How does a binder get a grip on a surface that is part grease and part charge? The site on this DUF3805 domain-containing protein from an Acidobacteriota bacterium combines aromatic and aliphatic side chains on helices and strands with nearby acidic and basic residues. A nanobody has to cover the nonpolar part without burying polar groups that have no partner. Every structure and binding effect described here is a computer prediction, not a measurement.

The target sequence is: MPVLTDPMGWFTVEVPDGWNRHTEDCVTTLRSPRGIGLLYLSAARHSRGRQDSFGGADFLSRFLRSLGLEVEESEIALTPGLGCRIYTYARRTESAHWTFWSVTDDETALLMSYACSLAELGRESEEVEGIVRSARLYHSAPLH

The starting nanobody is: EVQLVESGGGLVQAGGSLRLSCVASGIRVSSSVLAWYRQPPGNERDWVATIWGLFTFYADSVKGRFTVSRDNAKNTLYLQMNSLEPEDTATYYCWDFFTDIWGQGTLVTVSS

Predicted structure:
């Protein structure tokens, strides 16, 4: 699968052939050629003094609450990634199904969301999950 | 260092409009999770609106009246406030989720 590299070098993901990709100012939008849902990616690096803030279900729950969502930490799943931890929360609204992820190590967080209509639920979940599981986080030094 | 600087507050009559600005440095507004909060006199800070990528989120009390936006070239977050009510009187703060940095705030007073 083709590799998408973050312009800052903070992460990579593997994206299936034919998926549309748009990256602007380190924000990436992915959509399959079938036009079913929208996968959104953004990353940040841990600032000094917050070294444990990216590493738990608490980080994803705080993010979701900053979007106005009520979330219990027990609703957040944890799976291992490629040298990182993957936290997952899924939610249905009246019109759409959303899945949110944080992919984290001690230094970097990659936040992702996927949304599709309820009628389209499950049609591309394997591809989306494959993209998420392929995520790698990098510790890059600043260039001179 | 990360800094957020709000401006645009002032006195406005009920029914009026005001646009707040938050100029960021040390972060890129395009890739951040940025929010507006407000603190009414004598009360706690309340969430107002958040912008993350292509998505915007609003508290029920401001939906349809307030619009959060950003200008990536100016690295600036905005809050357009329309149909203002006296209950909107507060100090408005911008906030960055990843850094947990707050601006110093800008006062909005809505007179009846």

Numbering runs sequentially along each chain, not by an antibody scheme. At the start, the binder's Trp52 in CDR2 lies against target Tyr40, Phe63, Phe100, Leu111 and Ser113, while its Phe97 and Phe98 in CDR3 cover the area around target Phe59. CDR1 reaches target Asp25, and binder Trp47 and Thr50 hydrogen bond to the backbone of target Ser66. Each step mutates the best design so far and is compared with it.

The first step makes R28L and S30N in CDR1 and W52I in CDR2, and predicted binding is weaker. Leu28 trades target Met8 for Asp25, and Asn30 hydrogen bonds to Asp25 and the Glu24 backbone. Ile52 keeps target Tyr40 and Phe63 but loses Phe100, Leu111, Ser113 and the hydrogen bond to Ser42. Losing the broad indole ring and its NH donor is the likeliest cost, though the mutations are not separated.

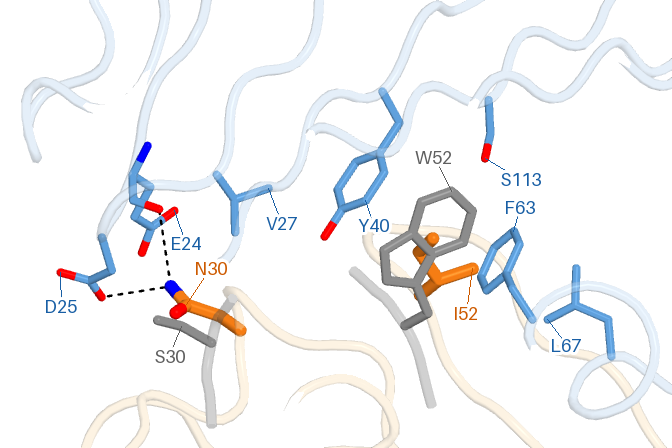
W52I and S30N near target Glu24, Asp25, Tyr40 and Phe63, with old side chains gray, new ones orange and target residues blue. Throughout, dashed lines are the polar contacts of just the one model drawn; only those that persist from model to model count as bonds in the text.

With S30H alone, the design is about level by the score. His30 still rests on target Asp25 but lacks the serine's hydrogen bond to that residue's backbone, which suggests the bond is worth little. Ser30 stays.

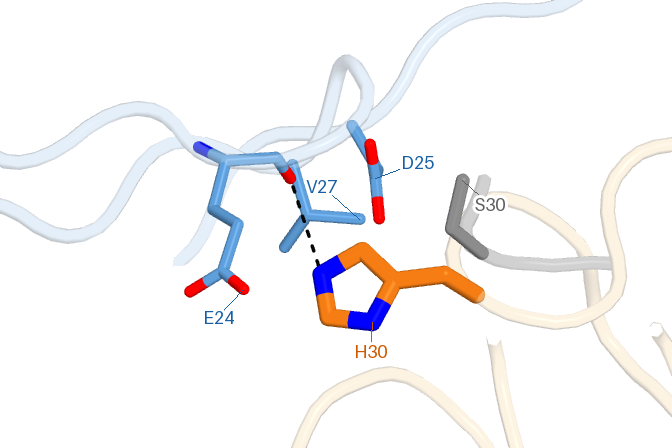
S30H beside target Glu24, Asp25 and Val27.

Pairing S31T in CDR1 with D100N in CDR3 makes predicted binding much weaker, and the complex can no longer be modelled reliably. Ser31 only grazes target Asp25, Cys26, Val27, Ser42 and Ala43, and Asp100 only grazes target Arg50. A branched residue may crowd the first spot, or the lost negative charge may matter, but such light contacts do not settle it.

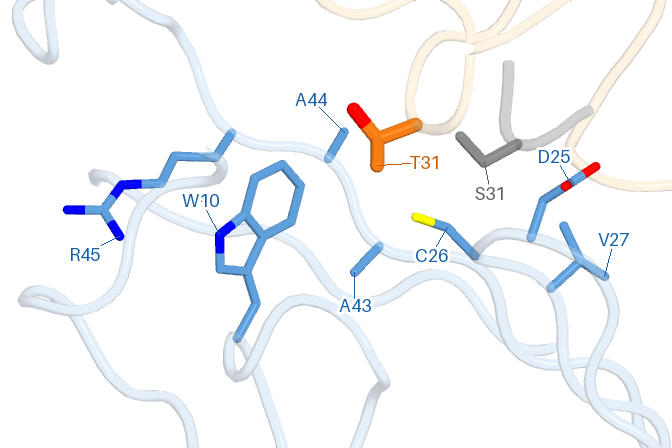
S31T among target Asp25, Cys26, Val27 and Ala43.

T50N and F57S in CDR2, together with F98H in CDR3, are far inferior by the score, with no trustworthy placement on the target. Before mutation, Thr50 and Phe57 both touch target Leu67, and Phe98 sits against target Ala44, Phe54, Phe59 and Leu111. All three replacements are more polar, a plausible mismatch for these nonpolar partners.

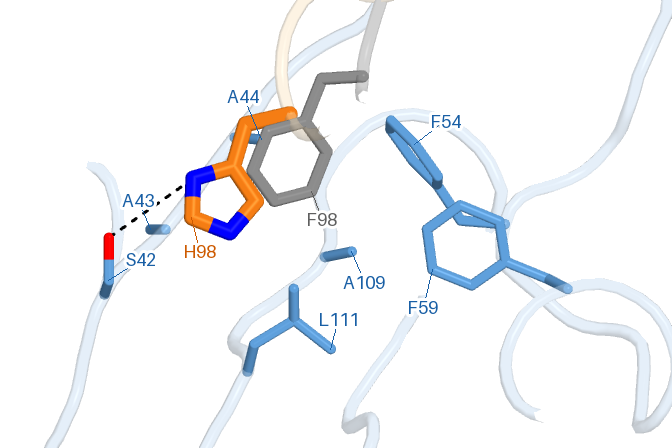
F98H with target Ala44, Phe54, Phe59 and Leu111.

Next comes T99Y in CDR3, and predicted binding is stronger. Thr99 uses its backbone to hydrogen bond with target Arg50, whereas Tyr99 bonds to the backbone of target Arg45. The longer, uncharged side chain may reach a partner that threonine cannot. This becomes the best design so far.

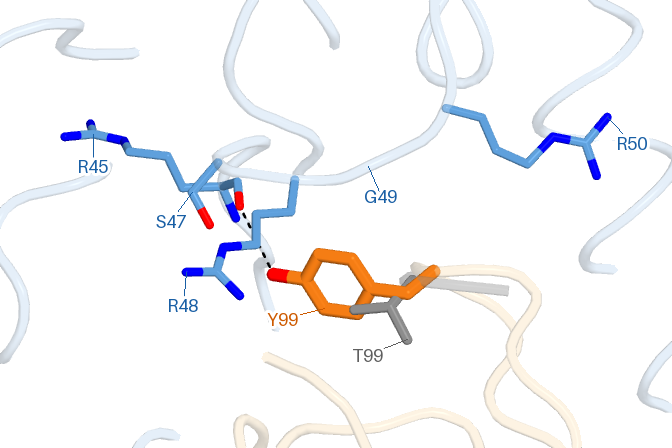
T99Y alongside target Arg45, Ser47, Arg48 and Arg50.

Combining S30D, G53P and Y99H gives much weaker predicted binding and no dependable model of the complex. Asp30 would put a negative charge beside target Asp25, and His99 removes the tyrosine that reaches the Arg45 backbone. In CDR2, Gly53 hydrogen bonds to target Tyr40 through its backbone, which proline would stiffen and deprive of its NH. Any of these could be responsible.

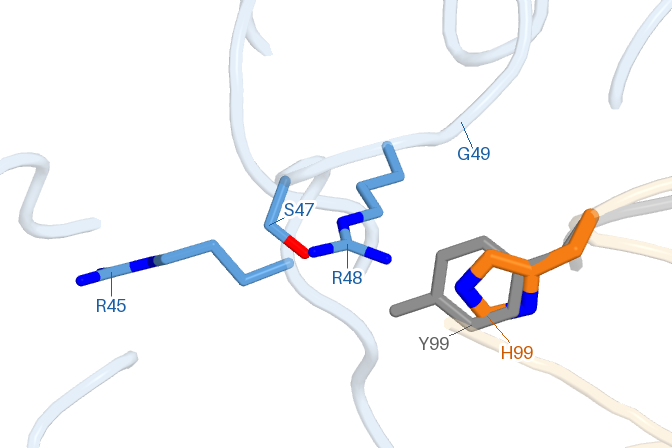
Y99H laid onto the earlier design's pose, near target Arg45, Ser47 and Arg48.

S31G with Y99K is far inferior by the score, and the binder's position is again uncertain. Glycine removes a side chain that hardly touches the target, while lysine replaces the tyrosine bonded to target Arg45 with a positive charge. The charge is the more obvious suspect, but this pair cannot apportion blame.

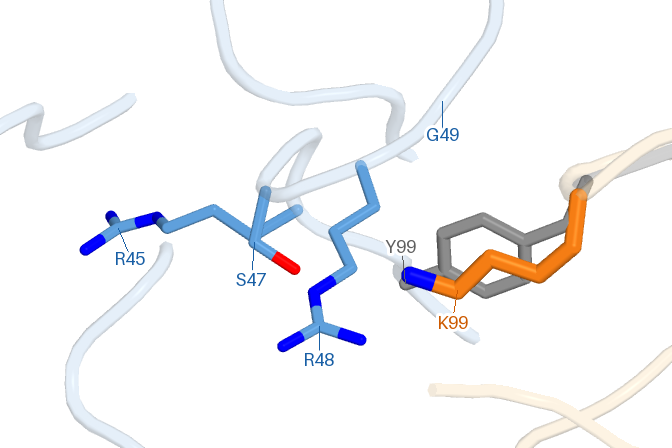
Y99K superimposed on the earlier design's pose, with target Arg45, Ser47 and Arg48.

After L54I and F57I, both in CDR2, predicted binding is much weaker. Ile54 packs against target Tyr40, which leucine only brushes, and Ile57 still meets target Leu67. Binder Thr50 loses its packing on target Ser66 as Trp47 gains it, and Ser31 picks up target Cys26. These small shifts do not explain so large a drop, although two beta-branched residues might strain the loop.

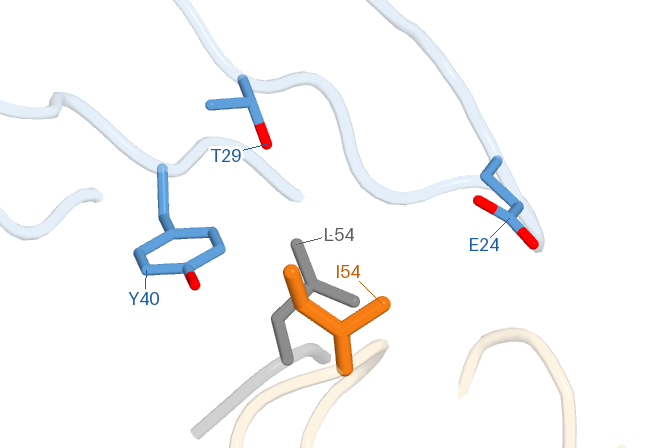
L54I next to target Glu24, Thr29 and Tyr40.

The set F55P, F97A and D100T is far inferior by the score and yields no credible binding geometry. Phe55 in CDR2 had covered target Tyr40 and Trp98, and Phe97 had covered target Phe59, Arg62 and Phe63. Stripping out both rings probably costs too much nonpolar contact. Asp100 has no consistent partner at this stage, so its share is unclear.

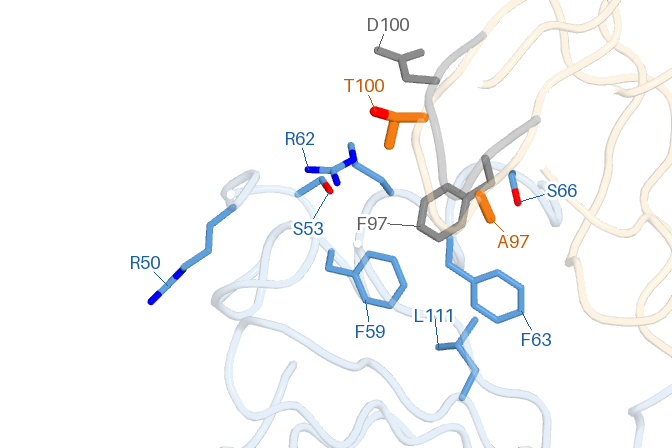
F97A and D100T with target Arg50, Phe59, Arg62 and Phe63.

For T50D with F97Y, predicted binding is much weaker, and no reliable complex emerges. Aspartate would put a charge where Thr50 meets target Ser66 and Leu67. Tyrosine would add a hydroxyl where Phe97 meets target Phe59, Arg62 and Phe63. Either group could be costly to bury without a partner.

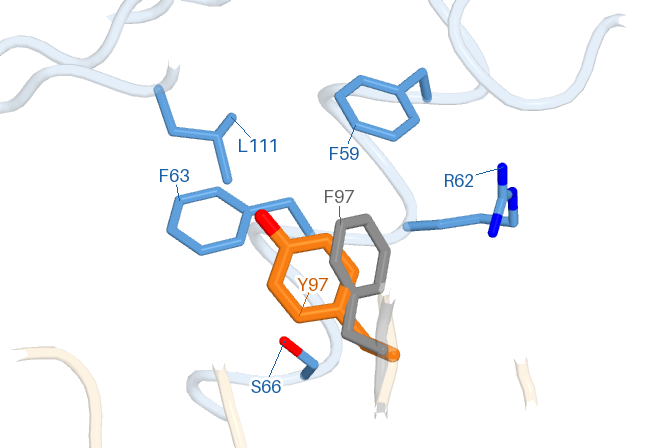
F97Y placed on the earlier design's pose, near target Phe59, Arg62, Phe63 and Ser66.

G53Y, F57G and F97L together are inferior by the score. Tyr53 packs on target Val27 and Tyr40 in place of glycine's backbone hydrogen bond, and Gly57 gives up target Leu67. Leu97 keeps all of the phenylalanine's partners, while binder Trp95 and Asp100 gain packing and a salt bridge, respectively, with target Arg62. That points tentatively to the CDR2 changes as the cost.

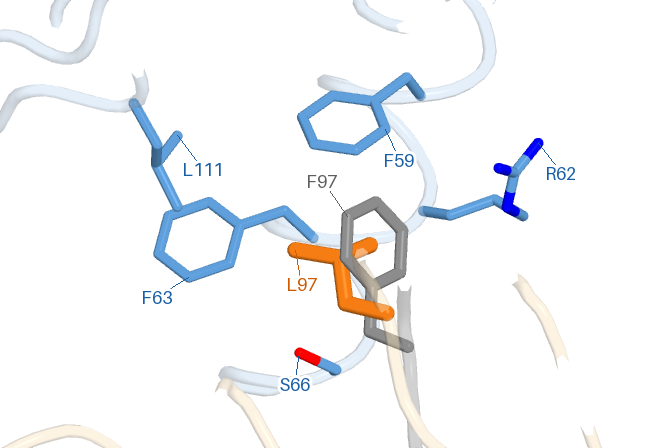
F97L against target Phe59, Arg62, Phe63 and Leu111.

Making F57L with F97L leaves predicted binding weaker. Both leucines keep the old partners, target Leu67 for position 57 and target Phe59, Arg62 and Phe63 for position 97. Elsewhere, binder Gly53 loses its bond to target Tyr40 and Thr50 its packing on Ser66, while Ser31, Trp47 and Trp52 gain contacts. Every replacement of Phe57 so far belongs to an inferior design, so its ring may cover Leu67 best, though it is never changed alone.

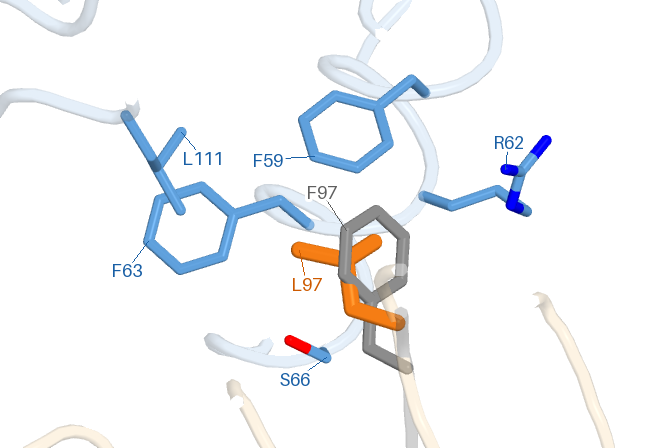
F97L with target Phe59, Arg62, Phe63 and Ser66.

Y99K by itself is far inferior by the score, with no convincing bound arrangement. The tyrosine's bond to the target Arg45 backbone is unlikely to be the whole story, since Thr99 manages without it. More likely, lysine is repelled by target Arg45, Arg48 and Arg50. This mutation is enough to account for the earlier result with S31G.

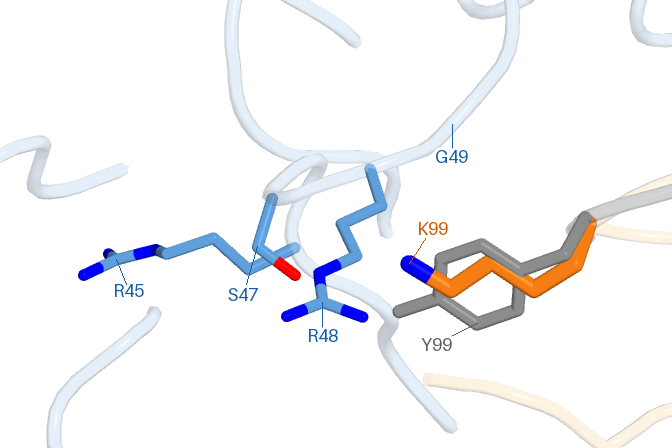
Y99K overlaid on the earlier design's pose, beside target Arg45, Ser47 and Arg48.

With L54G, F55L and F97L, predicted binding is stronger. Gly54 barely reaches target Tyr40, Leu55 keeps Tyr40 but lets go of target Trp98, and Leu97 holds target Phe59, Arg62 and Phe63. Binder Trp95 gains target Arg62, Trp47 takes over packing on Ser66 from Thr50, Phe98 exchanges target Phe54 for Ala43, and Gly53 loses its bond to Tyr40.

The contacts offer no clear cause, though glycine may let the CDR2 turn relax. F97L has now appeared in both inferior and superior designs, so leucine looks tolerated there without being proven helpful. All three mutations are carried forward.

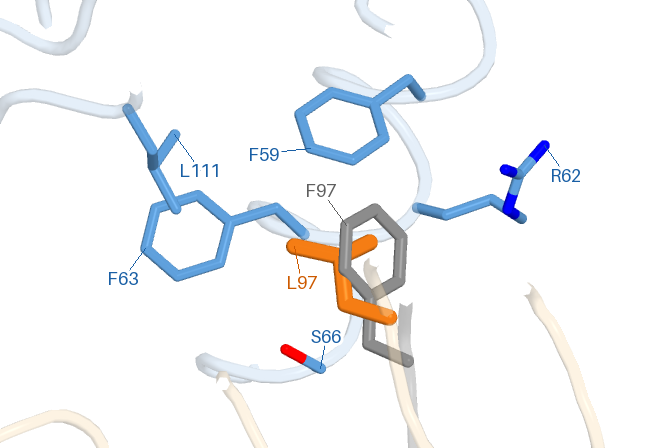
F97L facing target Phe59, Arg62, Phe63 and Leu111.

S31G and V33P, both in CDR1, give a design that is superior by the score. Ser31 had been resting on target Cys26, whereas Gly31 forms a backbone-to-backbone hydrogen bond with target Asp25 and another from its backbone to Ser42. Pro33 keeps valine's contact with target Phe63 and adds Leu111. Binder Asn72 in the framework now reaches Asp25, and Phe98 reaches Ser42, although Tyr99 loses its bond to target Arg45 and Asp100 its packing on Arg62.

Plausibly glycine lets the loop lie closer while proline steadies it. The pair shares the credit and joins the best design so far.

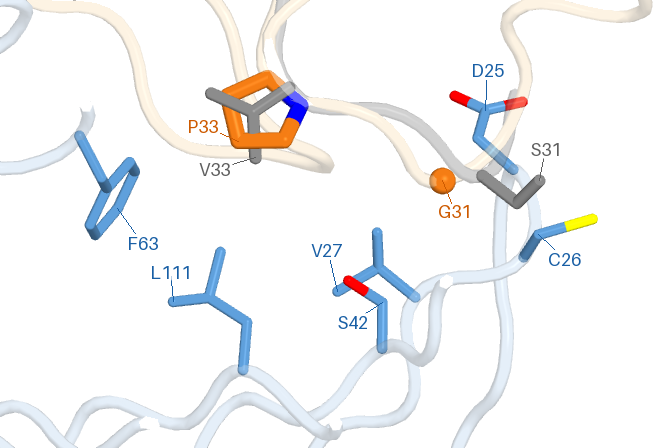
S31G and V33P with target Asp25, Cys26, Ser42, Phe63 and Leu111.

When S30N is combined with G53Y, predicted binding is weaker. Asn30 adds target Cys26 to the existing Asp25 contact, and Tyr53 packs on target Val27 and Tyr40, where glycine only skims Val27. Extra contact brings no benefit here, perhaps because the loop prefers glycine's backbone freedom at position 53.

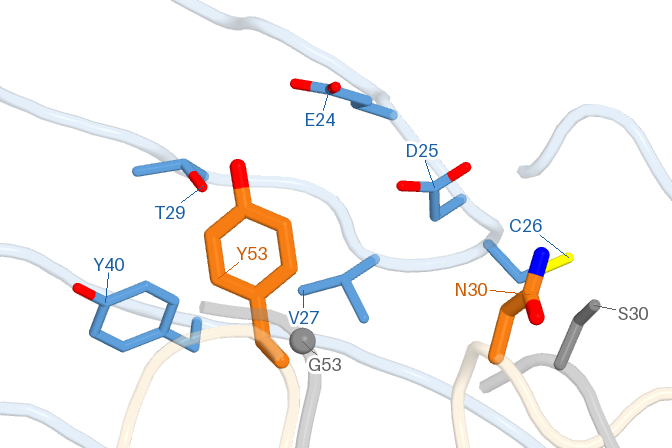
S30N and G53Y near target Asp25, Cys26, Val27 and Tyr40.

On its own, G31I is inferior by the score. Ile31 packs on target Cys26 and keeps the backbone bond to Ser42, but the backbone pairing with Asp25 disappears. Binder Phe98 also loses Ser42, and Tyr99 regaining its bond to target Arg45 does not compensate. This single change supports the idea that position 31 needs close backbone approach more than added bulk.

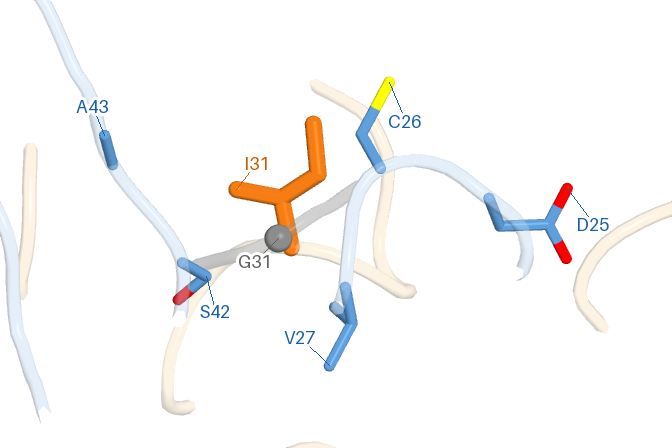
G31I among target Asp25, Cys26, Val27 and Ser42.

S30I, G31Y and G53R make predicted binding much weaker. Ile30 stays on target Asp25 and Arg53 packs on Tyr40, while Tyr31 lies against Asp25 and Cys26 with neither of glycine's hydrogen bonds. Binder Trp52 gains target Phe100 but loses Leu111, Met112 and its bond to Ser42, and new contacts from Thr50 and Phe98 do not make up the difference. The added bulk seems to push the central tryptophan out of position.

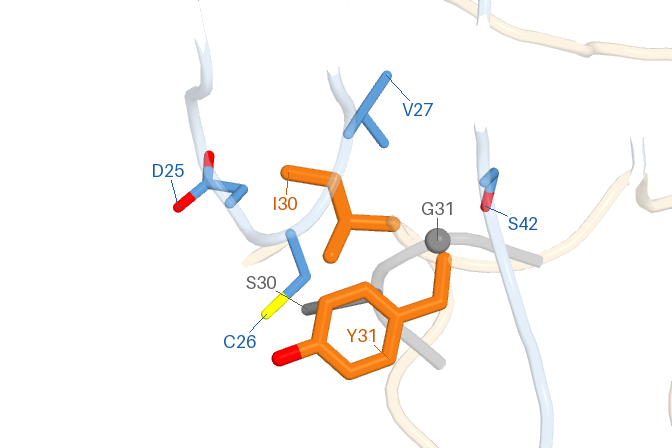
G31Y and S30I beside target Asp25, Cys26, Val27 and Ser42.

The best design overall is the one reached with S31G and V33P, which also carries L54G, F55L, F97L and T99Y. Its predicted binding is much stronger than that of the starting nanobody, and its interface is modelled with confidence.

Its sequence is: EVQLVESGGGLVQAGGSLRLSCVASGIRVSGSPLAWYRQPPGNERDWVATIWGGLTFYADSVKGRFTVSRDNAKNTLYLQMNSLEPEDTATYYCWDLFYDIWGQGTLVTVSS

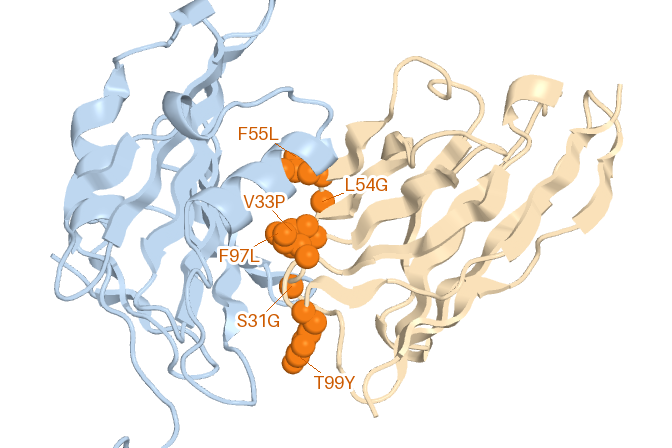
The whole final complex, with the target pale blue, the binder pale orange and side chains that differ from the start as orange spheres.

For this target, the predictions favor a nonpolar core built around binder Trp52, which spans target Tyr40, Phe63 and Leu111 and hydrogen bonds to Ser42. Binder Phe98 and a leucine or phenylalanine at 97 cover the target Phe59 region, with Pro33 and Leu55 adding nonpolar contact around the tryptophan's partners. Binder Trp47, Thr50 and Phe57 hold the helix end at target Ser66 and Leu67, while Trp95 and a salt bridge from Asp100 engage target Arg62.

Around that core, the predictions favor glycine at binder position 31, so the backbone can bond to target Asp25 and Ser42, and an uncharged tyrosine at 99. The clearest things to avoid, each tested alone, are lysine at 99 and a bulky residue such as isoleucine at 31. Combined mutations also argue, less firmly, for glycine at 53 and 54, and against shrinking Trp52 or Phe57 or making positions 50, 97 and 98 more polar.